# Mutating a nanobody against D-alanyl carrier protein

D-alanyl carrier protein is a small bacterial protein that carries D-alanine for the modification of teichoic acids. The site considered here is mostly helical, with hydrophobic side chains bordered by polar and charged ones.

Target sequence: MKEKVLEIFIEVTGNDEISEDLDLNLFDAGLLDSLAIIEVLLQLEEKLGIKLQPTDLEREDMSTVNKLTAFLENRK

Starting nanobody (VHH): QLQLVESGGGLVQAGGSMRLSCAASGSITGLMFGWHRQAPGKQRELVAAIIKDIALADDSVKGRFTISRDNTKNTVYLQMNSLKVEDTAVYYCARLEGVRKPPLYWGQGTQVTVSS

Folding the sequences together gives this model.
Amino acid sequence: MKEKVLEIFIEVTGNDEISEDLDLNLFDAGLLDSLAIIEVLLQLEEKLGIKLQPTDLEREDMSTVNKLTAFLENRK
Amino acid sequence: QLQLVESGGGLVQAGGSMRLSCAASGSITGLMFGWHRQAPGKQRELVAAIIKDIALADDSVKGRFTISRDNTKNTVYLQMNSLKVEDTAVYYCARLEGVRKPPLYWGQGTQVTVSS
């Protein structure tokens, strides 16, 4: 799960240094913004088969690799 | 390339609502679209984007603007509520490849004027 989330964030942000700190807040770092969430959600469906609407999570639930991973693992 | 034709703009009082339409010349299924706006003397900015059933708005208009689509009518919509004078701009429908990339092409735009 974590490896797939990392891959998605690297692709959306274009930044592979995210792998060096899985607790980096991607919104605070300027690597994500609210509109980029649409591309993250699209890739969650395409790569993992997980369908989410923006209303299914909060910005904080996806602010780091580790937080989104935990959200997806606890969602079941 | 799809032709995109915006409509629904005009004059509205602050606090009011308006719905913009973007009629496409062909199928929009599976394509990403956005609404941009350009105020006088300012840069064009993306305010909302949609692909499939996933729709989001920029933080500056979150809770007030909602993008939607009707694939059977080949139309993309922007519902604007609680309008402010600062929302006065030309609004453009655009075909997107991604929210961080320049749009592939634009419509002609529709003027929205919000009066105090």

Every statement about binding rests on a score for a predicted interface, so structures and outcomes alike are computed rather than measured. Residues are numbered sequentially along each chain, without an antibody numbering scheme.

At the start, the binder's CDR2 loop lays I51, K52, I54 and L56 across a patch formed by target I37, I38, L41, L42 and P54. Binder L46, D58 and V99 gather around target L35, while framework D59 makes a hydrogen bond to target S34 and a salt bridge to target R59. Each round mutates the working design, the best so far, and is judged against it.

## Round 1: K52V

With K52V, the nanobody is predicted to bind much more weakly. In CDR2, K52 rests against target L42. Valine is short, branched and uncharged, so it may lack the necessary reach or charge, but the variant cannot be placed reliably on the target.

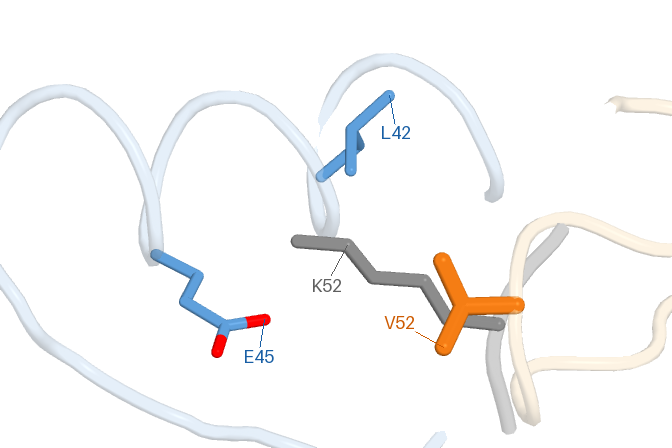
K52V, laid onto the earlier design's pose, with the old side chain gray, the new one orange, and target L42 and E45 blue. Each close-up shows one of several predicted models, with close polar atoms joined by dashes; a bond that most other predictions lack is treated as absent in the text.

## Round 2: I50L

The CDR2 mutation I50L is far inferior by the score. I50 only grazes target I38, and the leucine variant has no dependable model. So slight a contact does not explain so large a loss.

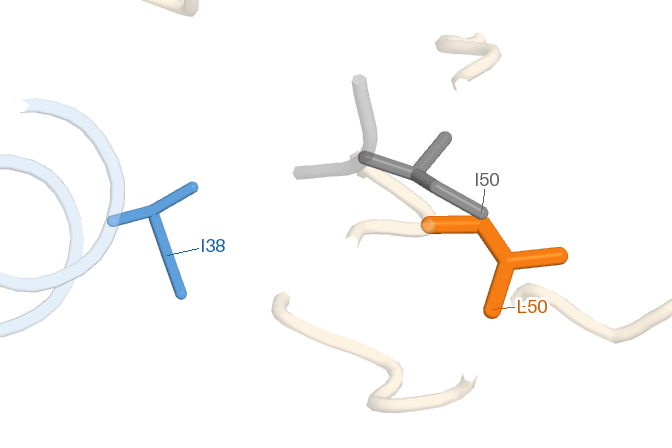
I50L beside target I38.

## Round 3: K52H

K52H is predicted to bind more weakly. Whether the contact with target L42 survives is unknown, because the new pose is uncertain. Histidine, like valine, lacks lysine's flexible chain and reliable positive charge, and either could matter.

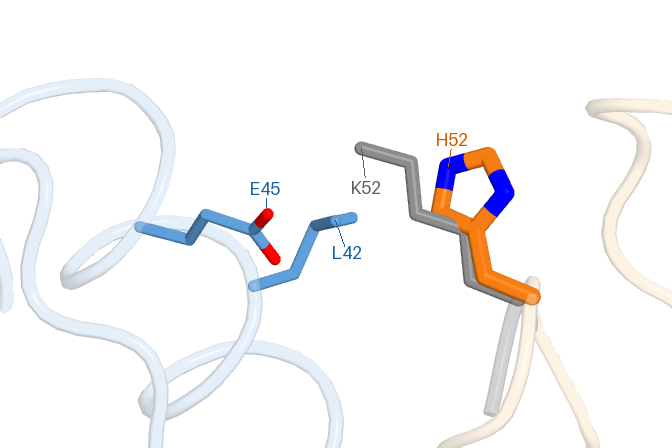
K52H with target L42 and E45.

## Round 4: R100K

In CDR3, R100K leaves predicted binding about the same. Arginine donates a hydrogen bond to the backbone of target L31, whereas lysine merely brushes target V12, L31, A36 and E39. That bond therefore seems to contribute little. The starting sequence remains the working design.

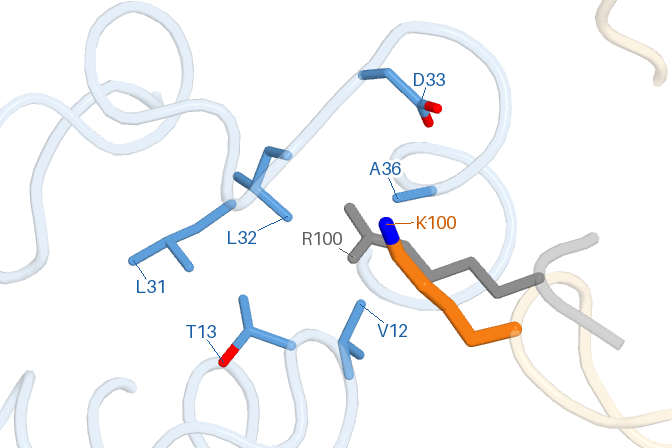
R100K among target V12, L31, D33 and A36.

## Round 5: R100H

R100H is predicted to bind more tightly. The hydrogen bond to the target L31 backbone gives way to one with target D33, although binder V99 loses its packing against target E39. The compact histidine ring may present a donor to the aspartate better than the longer arginine or lysine can. H100 enters the working design.

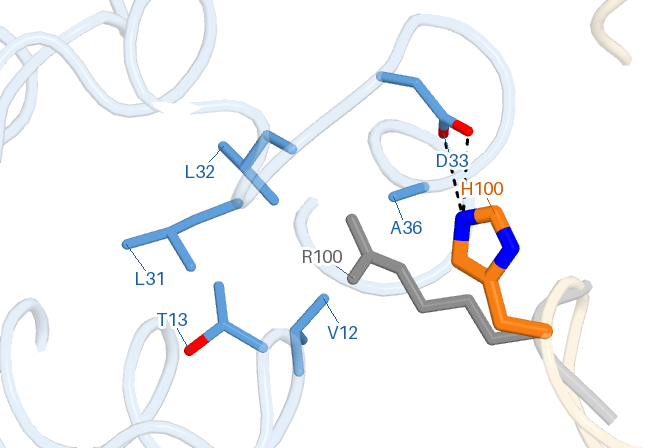
R100H among target V12, L31, D33 and A36.

## Round 6: A57Y

By the score, A57Y is far inferior. This CDR2 alanine makes only glancing contact with target L35, and the tyrosine variant yields no trustworthy pose. There may be too little room for an aromatic ring.

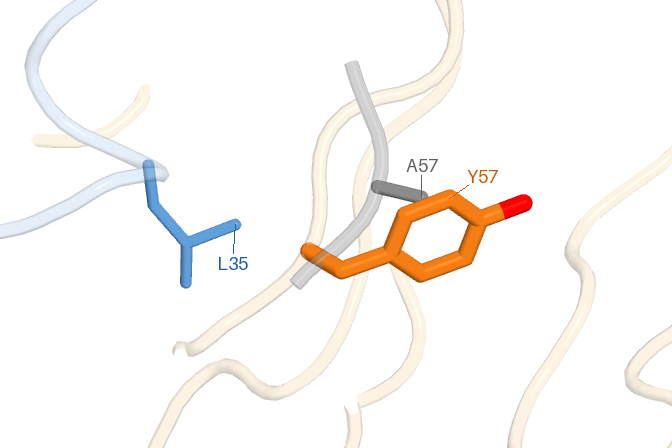
A57Y beside target L35.

## Round 7: I50F

The I50F variant is predicted to bind far more weakly. Isoleucine's light touch on target I38 is again a poor guide, and the new complex is uncertain. Since leucine also fares badly, the β-branched shape of isoleucine may help support CDR2.

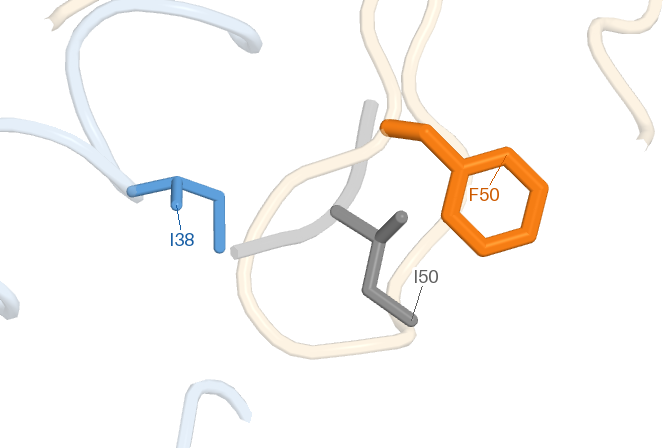
I50F beside target I38.

## Round 8: G98K

G98K, in CDR3, is superior by the score. Glycine scarcely reaches target E39, but lysine lies against it, forms a salt bridge with it, and donates hydrogen bonds to the backbone of target E11 and V12. A long chain ending in a positive charge appears well matched to this cluster of oxygen atoms. K98 joins H100 in the working design.

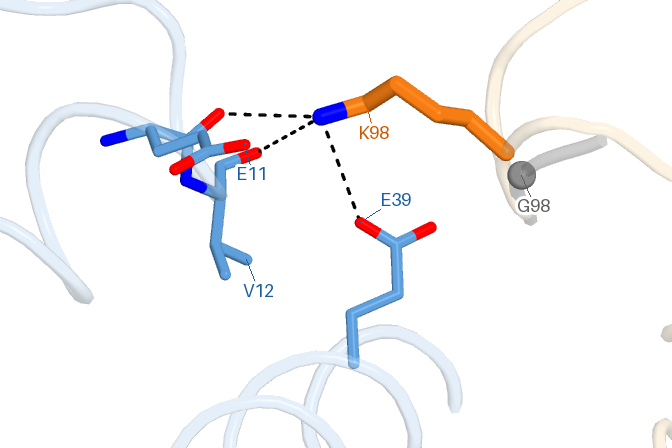
G98K with target E11, V12 and E39.

## Round 9: A57Y

Repeated with K98 present, A57Y is again predicted to bind much more weakly. As before, alanine's marginal contact with target L35 gives way to an unreliable pose. The gain in CDR3 evidently does not compensate for tyrosine here.

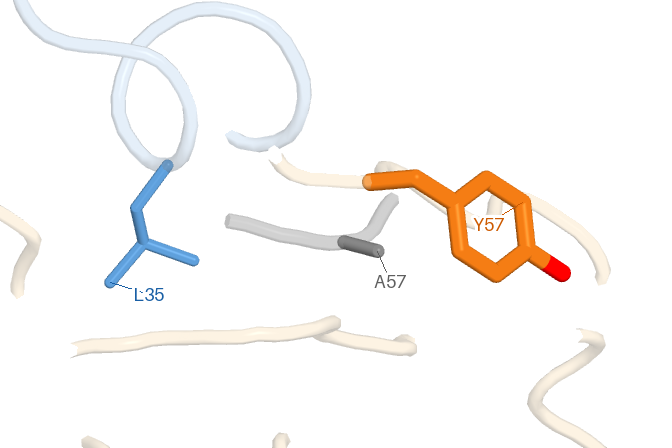
A57Y next to target L35.

## Round 10: K98N

K98N is inferior by the score. Asparagine still packs against target E39 but makes neither the salt bridge nor the backbone hydrogen bonds to target E11 and V12. Together with the glycine result, this suggests that lysine's charge and reach matter beyond simply filling space.

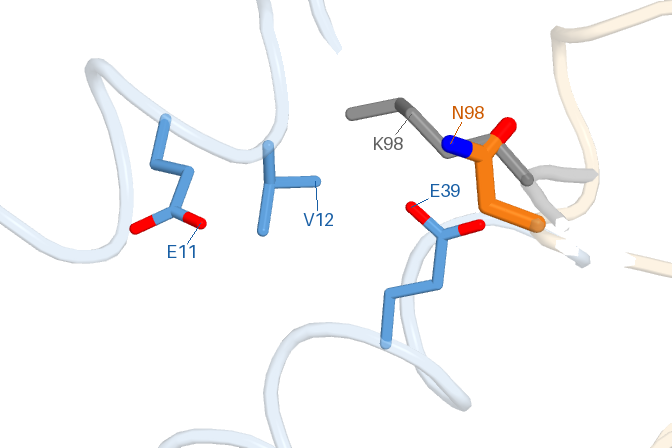
K98N with target E11, V12 and E39.

## Round 11: K52M

With K52M, the design is predicted to bind more weakly. In the working design, K52 lightly touches target L42 and E45, and methionine retains only the touch on E45. Elsewhere, binder D53 loses a backbone hydrogen bond to target Q53, and binder K98 trades its packing and salt bridge with target E39 for a salt bridge with target E11.

Methionine approximates lysine's length without its charge. All three replacements are thus consistent with a preference for positive charge near target E45.

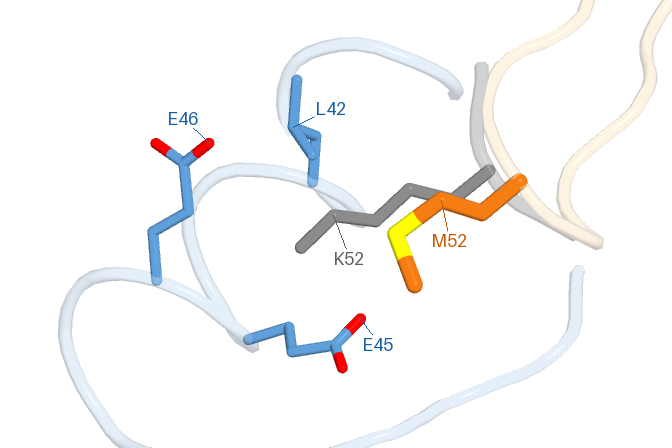
K52M with target L42, E45 and E46.

## Round 12: I54M

The CDR2 mutation I54M proves inferior by the score. Isoleucine nestles against target I38, L41 and P54, while methionine keeps L41 and exchanges the other two for L42. The backbone hydrogen bond from binder D53 to target Q53 also disappears, as does the salt bridge from binder K98 to target E39. The stiffer, branched side chain may seat the whole binder better.

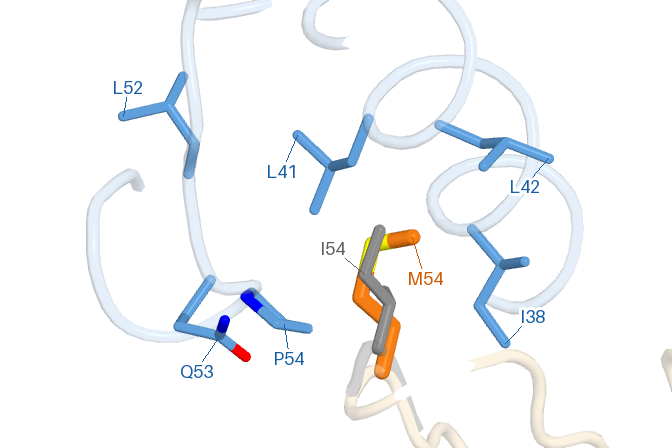
I54M among target I38, L41, L42 and P54.

## Round 13: L56Y

L56Y is predicted to bind far more weakly. In CDR2, L56 sits against target I37, I38 and P54, and no convincing arrangement emerges for tyrosine. Its rigid ring and polar hydroxyl may fit this hydrophobic surface poorly.

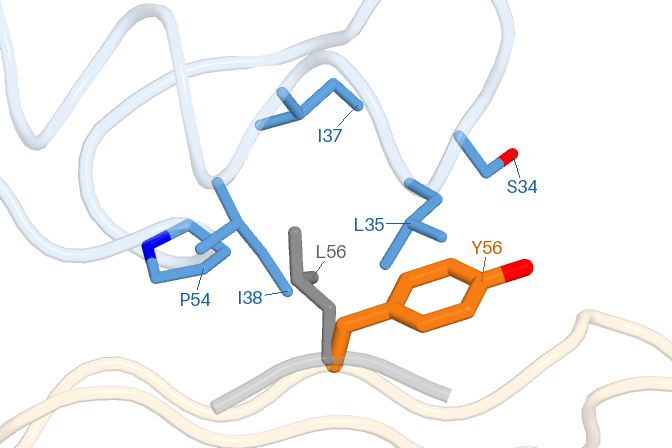
L56Y among target S34, I37, I38 and P54.

## Round 14: L56M

At the same position, L56M is superior by the score. Methionine preserves the packing against target I37, I38 and P54 and extends it to S34. Its flexible chain plausibly follows a surface that tyrosine cannot. The gain comes even though binder D58 now lies close to target D33, another negative charge. M56 is carried forward with K98 and H100.

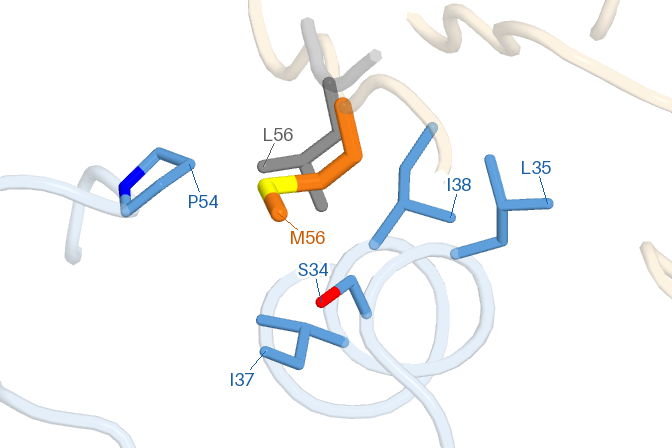
L56M among target S34, I37, I38 and P54.

## Round 15: D58F

D58F, in CDR2, is predicted to bind much more weakly. Phenylalanine removes the like-charge pairing with target D33, keeps contact with target L35 and adds S34, while binder H100 also gains packing against L35. However, binder L46 loses its packing with target L35, binder M56 loses target S34, and binder D59 loses its salt bridge to target R59. The ring probably displaces its neighbours, at a cost greater than any relief from repulsion.

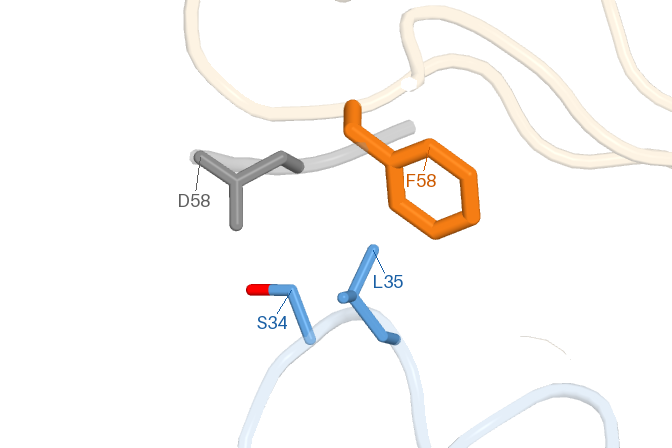
D58F with target S34 and L35.

## Round 16: A49Y

A49Y is far inferior by the score. This CDR2 alanine only skims target L35 and I38, and the variant's placement is unresolved. As at binder position 57, a small residue may occupy a space too tight for a large one.

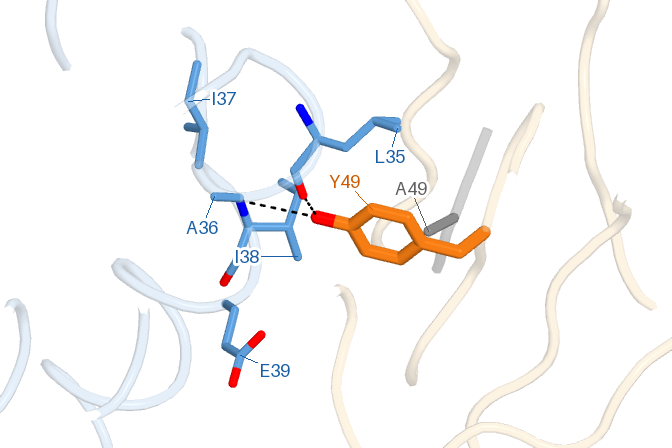
A49Y near target L35, I38 and E39.

## The L56M/G98K/R100H design

The best design overall carries L56M/G98K/R100H. Its interface is modelled with confidence, and it is predicted to bind far more tightly than the starting nanobody.

Final sequence: QLQLVESGGGLVQAGGSMRLSCAASGSITGLMFGWHRQAPGKQRELVAAIIKDIAMADDSVKGRFTISRDNTKNTVYLQMNSLKVEDTAVYYCARLEKVHKPPLYWGQGTQVTVSS

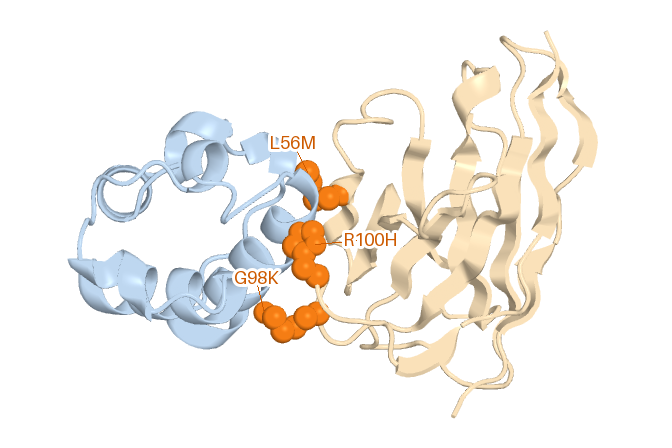
The whole final complex, with the target pale blue, the binder pale orange and the side chains of L56M/G98K/R100H as orange spheres.

## What this target wants from a binder

The predictions favor nonaromatic hydrophobic side chains over the patch formed by target I37, I38, L41, L42 and P54. The binder supplies I51, a branched I54 and a flexible M56, while its L46 and V99 cover target L35.

Around this core, they favor complementary polar groups. Binder K98 pairs with target E39 and reaches the backbone of E11 and V12, and binder H100 hydrogen-bonds to target D33. In the final model, binder K52 forms a salt bridge with target E45, binder D53 bonds to target Q53, and binder D59 engages target S34 and R59.

The predictions disfavor uncharged replacements for either of those lysines, and they disfavor the bulky aromatics tried at binder positions 49, 50, 56, 57 and 58. They also support keeping binder A49, I50 and A57, which hardly contact the target yet tolerate none of the mutations tried.